# Design review: a minibinder for a Coemansia SWIM-type domain-containing protein

An arginine on one of the target's strands stands out in a site made largely of nonpolar side chains and exposed backbone. The target is a SWIM-type domain-containing protein from unclassified Coemansia, and the design is a 77-residue minibinder.

Target sequence: MEHVHQHLNEIVRDLYRQNAQTQTPAEQEQVAPGMADLYALLGRAHTEAAMQLVDHGVTCLASSGRLLFRVASSSTPDSDTSYCLLPGRFCSTCARQPGAGVGGAPCIHITAVLVAAAQSKCLVEEVPAEELASALFTIT

Starting binder sequence: PKVIEMDVEGRDFLVVYEYDGNGNVEVKVYWWDVPIGSGSPNVIRFFVKAHDDPEELEREVREEARKRILKFLAELQ

Structure prediction before any mutation:
Amino acid sequence: MEHVHQHLNEIVRDLYRQNAQTQTPAEQEQVAPGMADLYALLGRAHTEAAMQLVDHGVTCLASSGRLLFRVASSSTPDSDTSYCLLPGRFCSTCARQPGAGVGGAPCIHITAVLVAAAQSKCLVEEVPAEELASALFTIT
Amino acid sequence: PKVIEMDVEGRDFLVVYEYDGNGNVEVKVYWWDVPIGSGSPNVIRFFVKAHDDPEELEREVREEARKRILKFLAELQ
């Protein structure tokens, strides 16, 4: 799988381009062509799980150009929250699992962040640096 | 927690520190632009003694973090 990261990067770039070309609500309801490629690369089960996370909401905490993504696993406030960084494609939840990062494929949380960012679906919150640091300090 | 932004050898680090309540300061260093597959961005962790003067504490944290970051980067090569 030495080229998985390259293929994924190309698909994400296509999703950004396709989102920029979407003009109407009807076009917004169409499945972007890059999503078909994502299904082919990562599989249906993985991609559908990621899209459920996108539908629940992906928050982007922004401070001085640094982006930390917060992904809830369900709509309830008591559910586990995953923090993701796109440089390095790190997920705080999935990094604790055996075999994390092996094989080059992202976890569903990273996939959700990549899709949400490319399709302008992130909820962006500008936060002070101390709030970003508080979230980071909980990540081991 | 307090934050120090550091660029060391062209690499983006975030140094985060907080009192531990026992007279020490826990310092965690995050390599923000870490390569894919590197695991946790928390690449360095250490403690320094607490100071009453916040400016002196920040200076000490910054200086010790820089030393450890340089060692970390040298070991990557």

Initially, binder Glu5 and Asp12 form salt bridges with that arginine, Arg66, while binder Leu14 and Trp32 rest against it. The binder's sheet covers the target helix bearing Ala133, Leu136 and Phe137, and the following loop reaches target Gly88 and Phe90.

All structures and outcomes here come from computational prediction, not from measurement. Each variant is made from, and compared with, the best design so far, called the parent sequence.

## The strands facing target Arg66 and Ala133

Predicted engagement of the target by the L14Q+G39I variant wanes sharply, and no reliable pose emerges. In the parent sequence, binder Leu14 lies against target Arg66, and binder Gly39 grazes target Phe90. Glutamine may make a poorer partner for the arginine's aliphatic stem, or isoleucine may crowd the loop.

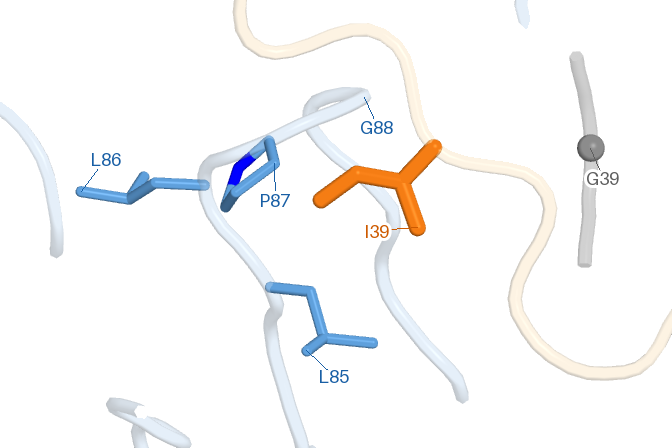
G39I laid onto the parent's pose near target Leu85, Leu86, Pro87 and Gly88, with the old residue gray, the new one orange and the target blue. Throughout, dashed lines are the polar contacts of just the one model drawn; the discussion ignores those that don't recur across predictions.

Introduced into the binder, E5K+L14I gives a predicted affinity that is severely compromised. Both original residues contact target Arg66, but the variant cannot be placed with confidence. Lysine would turn a salt bridge into repulsion, and isoleucine, which branches closer to the backbone, may not reproduce leucine's fit.

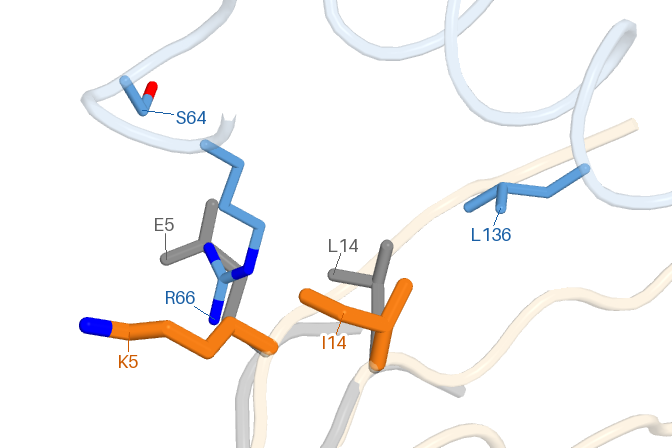
E5K+L14I overlaid on the parent's pose, with target Ser64, Arg66 and Leu136.

Set against the parent sequence, E5I+F13I underperforms by a wide computed margin and has no dependable pose. Binder Phe13 has no stable target contact to lose, which points toward the missing salt bridge between binder Glu5 and target Arg66. An effect of F13I on the fold remains possible.

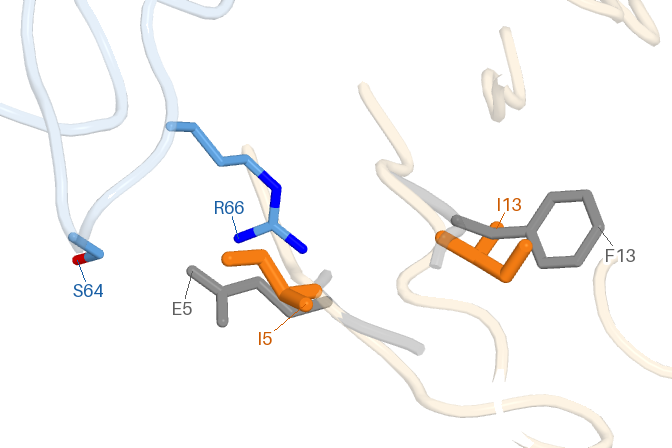
E5I+F13I overlaid on the parent's pose beside target Ser64 and Arg66.

The predicted outcome of V3L+V16M+V34F is a large loss of binding, with the docking left uncertain. Binder Val3 and Val16 sit against target Ala133, and the latter also meets target Phe137, so longer side chains might push sheet and helix apart. Binder Val34 shares a backbone hydrogen bond with target Gly88, which a bulky ring could disturb indirectly.

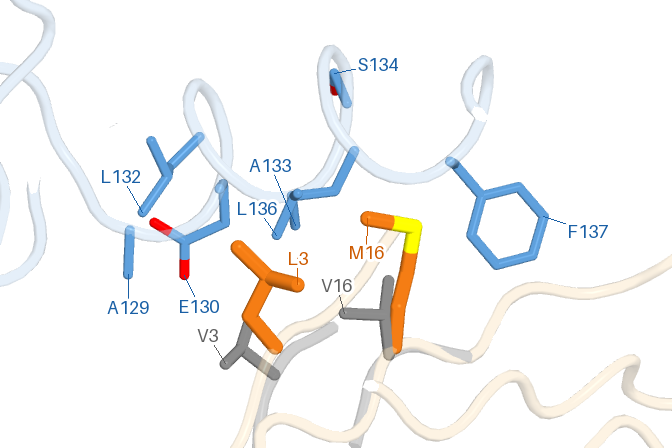
V3L+V16M overlaid on the parent's pose, with target residues including Ala133, Leu136 and Phe137.

## Around target Leu136 and Phe137

In comparison to the parent sequence, the binder carrying W32F+N42P shows a gain in predicted affinity. Binder Phe32 keeps tryptophan's contacts with target Arg66 and Leu136 but gives up target Leu67 and Leu85. Binder Pro42, like the asparagine before it, only brushes target Thr140, while binder Tyr30 gains packing and a hydrogen bond there. The smaller ring may let the sheet settle, or proline may steady the loop. Both substitutions are carried forward.

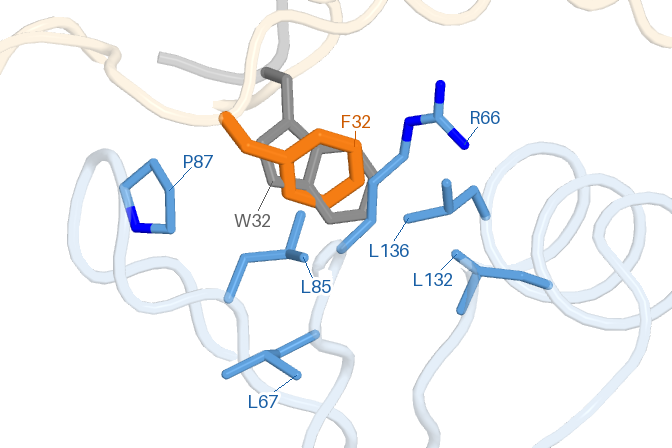
W32F among target Arg66, Leu67, Leu85, Pro87, Leu132 and Leu136.

With E5L+E26V, the binder is expected to bind far less avidly, and no credible complex is found. Leucine cannot replace binder Glu5's salt bridge to target Arg66, and valine may be too short to reach target Phe137 as binder Glu26 does.

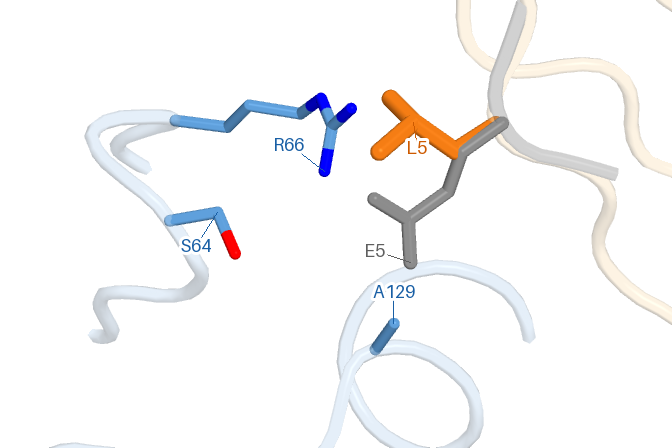
E5L overlaid on the parent's pose near target Ser64, Arg66 and Ala129.

Modelled engagement of the target by the Y30F+W31V variant intensifies. Without the hydroxyl, binder Phe30 loses hydrogen bonds to target Thr140 and the backbone of target Leu136, yet its ring still lies against both residues. Binder Val31 drops tryptophan's faint contact with target Pro87.

Nearby, binder Lys28 gains hydrogen bonds to target Thr140, and binder Gly39 pairs its backbone with target Gly88, although some loop packing on target Leu85 and Pro87 goes. The new bonds may more than repay those lost. Both substitutions enter the parent sequence.

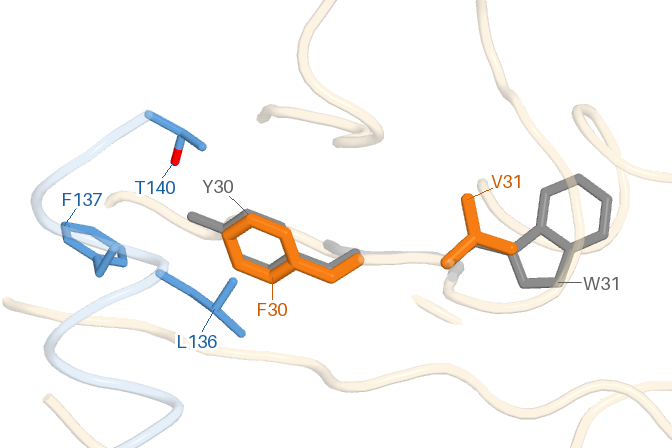
Y30F+W31V with target Leu136, Phe137 and Thr140.

Introducing E18K+P35L leaves predicted affinity essentially conserved. Binder Lys18 leans on target Phe137 as glutamate does, suggesting that this contact uses the side chain's stem more than its charge. Binder Leu35 loses proline's contact with target Pro87, and other contacts shift without evident net cost. Neither substitution is kept.

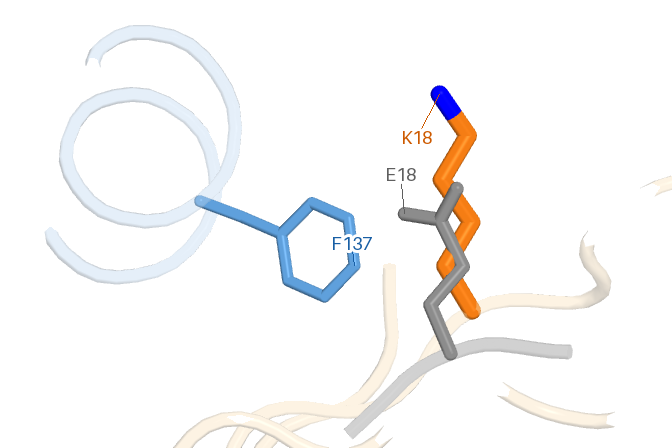
E18K beside target Phe137.

The F30D+F32L variant falls far below the parent sequence in the predictions, with no trustworthy pose. Both original binder rings touch target Leu136. Aspartate would bring a charge against that nonpolar side chain, while leucine would remove the aromatic face beside target Arg66.

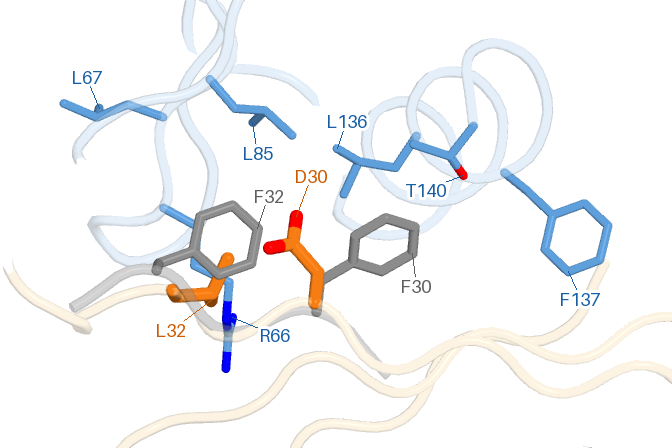
F30D+F32L overlaid on the parent's pose, with target residues including Arg66, Leu136 and Thr140.

The computed outcome of K28R+F30P+G37N is a steep loss of binding, and the variant's placement is unreliable. Proline removes the binder ring covering target Leu136 and probably distorts the third strand. Arginine may not match binder Lys28's hydrogen bonds to target Phe137 and Thr140, and asparagine adds bulk where binder Gly37 skims target Gly88.

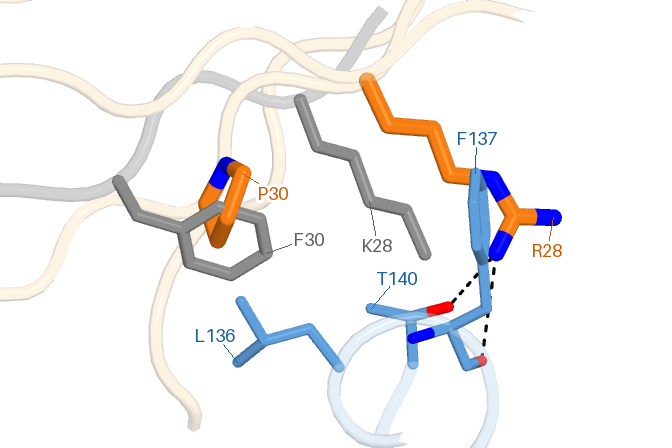
K28R+F30P with target Leu136, Phe137 and Thr140.

## Across the sheet, from target Arg66 to Thr140

Compared with the parent sequence, the binder carrying L14T+E26K shows a large loss of predicted affinity and no settled pose. Threonine offers target Arg66 less nonpolar surface than binder Leu14, a plausible cause given the earlier losses involving that position. The charge reversal at binder Glu26, beside target Phe137, could also contribute.

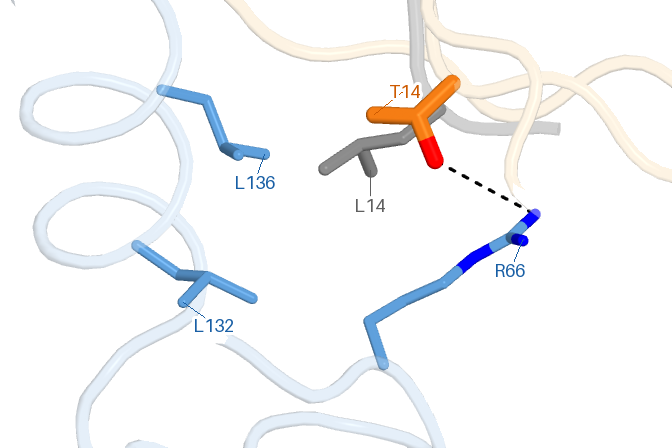
L14T with target Arg66, Leu132 and Leu136.

With Y17H+K28P, the binder is predicted to hold the target much less avidly. Binder position 17 only grazes target Phe137 before and after. Binder Pro28 touches target Phe137 and Thr140 but makes none of lysine's hydrogen bonds to them. Their loss, or proline's strain on the strand, probably outweighs the new packing that appears elsewhere.

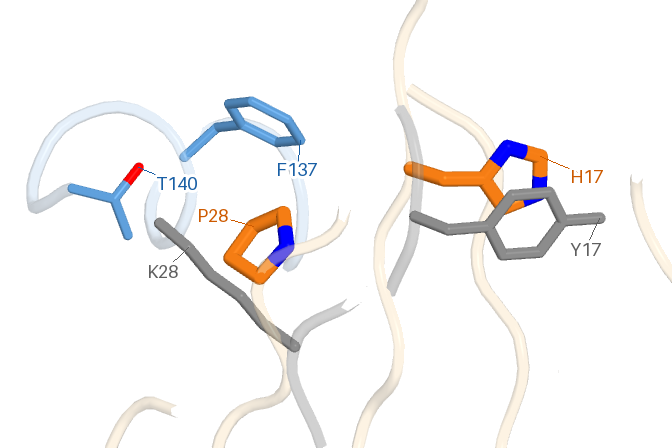
Y17H+K28P beside target Phe137 and Thr140.

Engagement by the K28Y+F30D+G37N variant drops steeply in the model, leaving no convincing complex. The substitutions remove the binder amine that bonds to target Phe137 and Thr140, put a charge where a ring covers target Leu136, and replace a loop glycine. Any of these could be responsible.

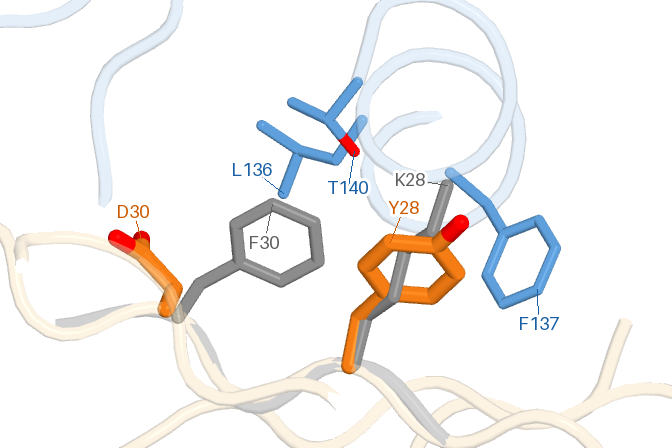
K28Y+F30D overlaid on the parent's pose, with target Leu136, Phe137 and Thr140.

Placed in the binder, E5M+E26L gives a reduced predicted affinity. Binder Met5 still lies against target Arg66, and binder Leu26 against target Phe137. However, the arginine loses its salt bridges to both binder position 5 and binder Asp12, which suggests that packing alone does not replace charge pairing here.

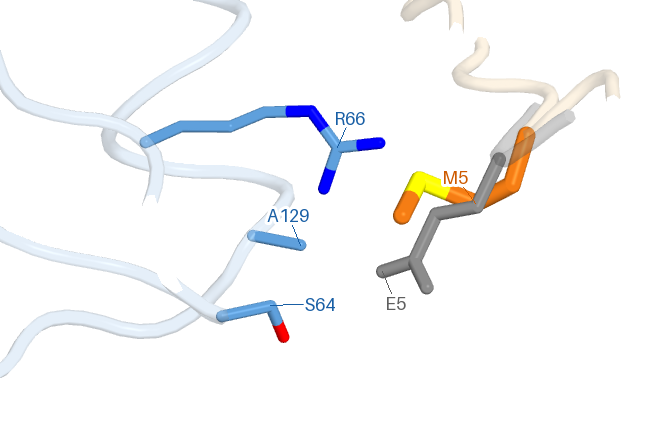
E5M with target Ser64, Arg66 and Ala129.

Against the parent sequence, F32I+G37A is computed to underperform heavily. Binder Ile32 retains contact with target Arg66 but no longer reaches target Leu136, so spanning the two may take an aromatic ring. Binder Ala37, like glycine, scarcely meets target Gly88, though it could alter the loop's shape. Binder Lys28 and Arg45 also lose hydrogen bonding to target Thr140.

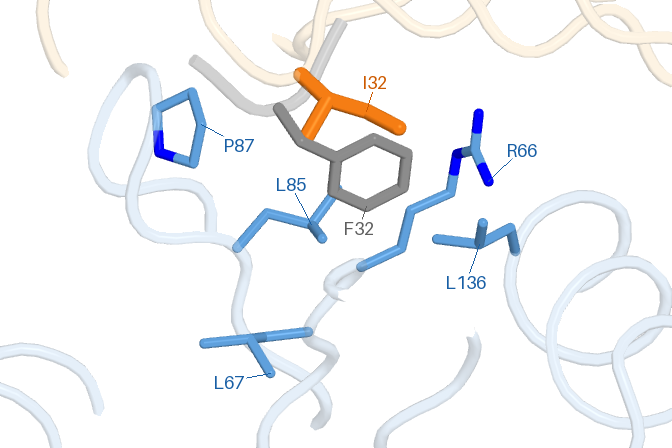
F32I among target Arg66, Leu67, Leu85, Pro87 and Leu136.

The modelled outcome of E5K+F30A+S38V is a major loss of binding. Binder Lys5 puts a positive charge near target Arg66, and binder Ala30 touches target Phe137 in place of Leu136 and Thr140. Binder Val38 finds target Gly101, but binder Val3 and Val16 leave target Ala133. Repulsion and the missing ring plausibly shift the sheet.

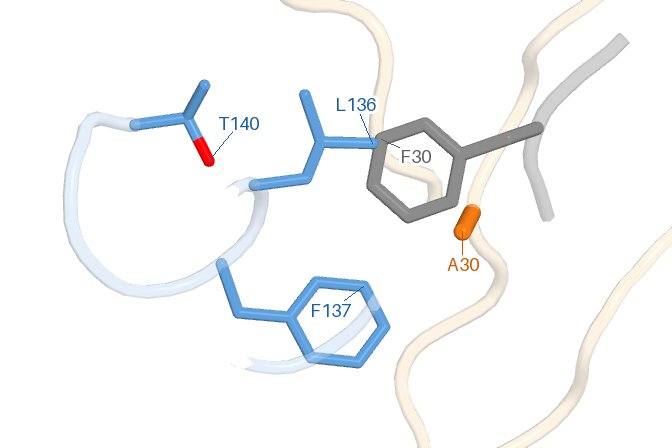
F30A with target Leu136, Phe137 and Thr140.

## The loop along target Leu85 to Phe90

Relative to the parent sequence, the binder carrying P35E+P42N shows a loss of predicted affinity. Binder Glu35 gives up target Pro87, a contact also lost in the neutral variant containing P35L. Binder Asn42 keeps proline's contact with target Leu85, trades target Phe90 for Gly88, and hydrogen-bonds to the target backbone at Leu86, Gly88 and Arg89. Proline's rigidity and packing may be worth more than those bonds, although the new charge could also matter.

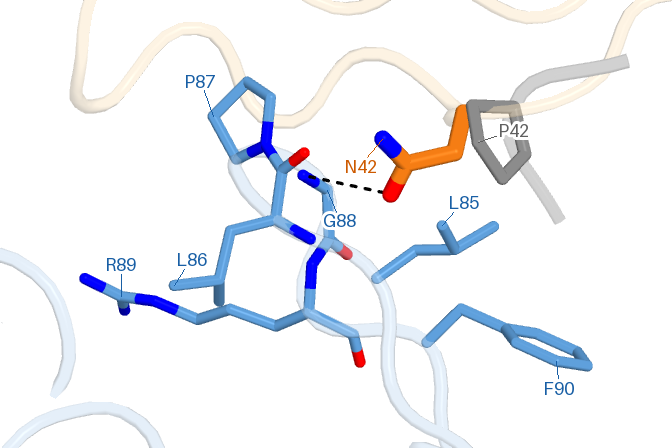
P42N beside the target segment from Leu85 to Phe90.

With N22R+I36L+S38P, the binder is expected to bind more avidly. Binder Leu36 rests on target Pro87, whereas the parent's Ile36 has no stable contact. Binder Pro38 fits against target His5 and Gly104, replacing serine's glancing contacts, and binder position 22 stays out of steady contact. Binder Pro42 also gains target Pro87. This packing may outweigh the lost hydrogen bonds from binder Gly39 and Arg45 and the departure of binder Pro41 from target Phe90. All three substitutions are kept.

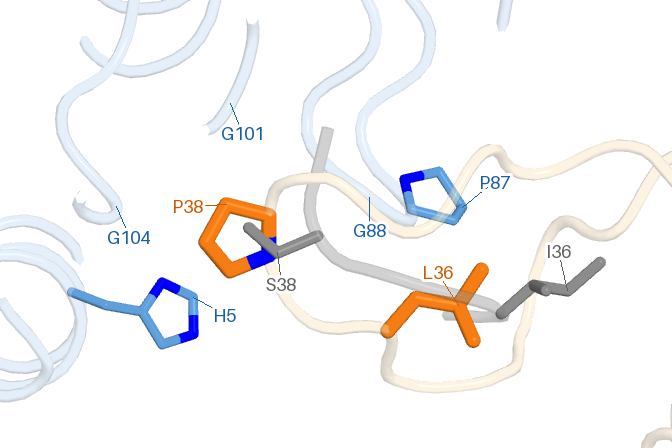
I36L+S38P with target His5, Pro87, Gly88, Gly101 and Gly104.

## The interface as a whole

The best design is N22R+Y30F+W31V+W32F+I36L+S38P+N42P. It has a confidently modelled interface and is predicted to bind far better than the starting sequence.

Final binder sequence: PKVIEMDVEGRDFLVVYEYDGRGNVEVKVFVFDVPLGPGSPPVIRFFVKAHDDPEELEREVREEARKRILKFLAELQ

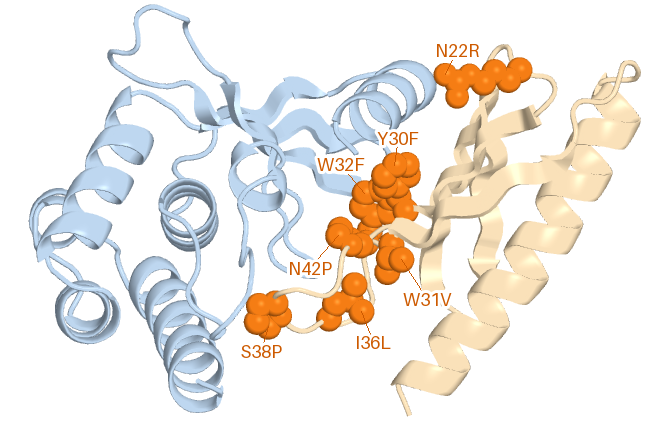
The whole final complex, with the target pale blue, the binder pale orange and side chains that differ from the start as orange spheres.

Every variant combines substitutions, so preferences at single positions are inferences. Around target Arg66, the predictions favor acidic binder residues at 5 and 12, with leucine at 14. Along the target helix, they favor compact valines at binder positions 3 and 16, phenylalanines at 30 and 32 against target Leu136, and lysine at 28 to hydrogen-bond with target Phe137 and Thr140. Binder position 18 appears to accept either charge, whereas every variant replacing binder Glu26 fares worse. In the binder loop, the favored residues are nonpolar: Leu36 against target Pro87, Pro38 against target His5 and Gly104, and Pro42 against target Leu85, Pro87 and Phe90.

The predictions argue against a neutral or positive residue at binder position 5, proline in the third strand, nonaromatic residues at 30 or 32, and added bulk at binder Gly37 or Gly39.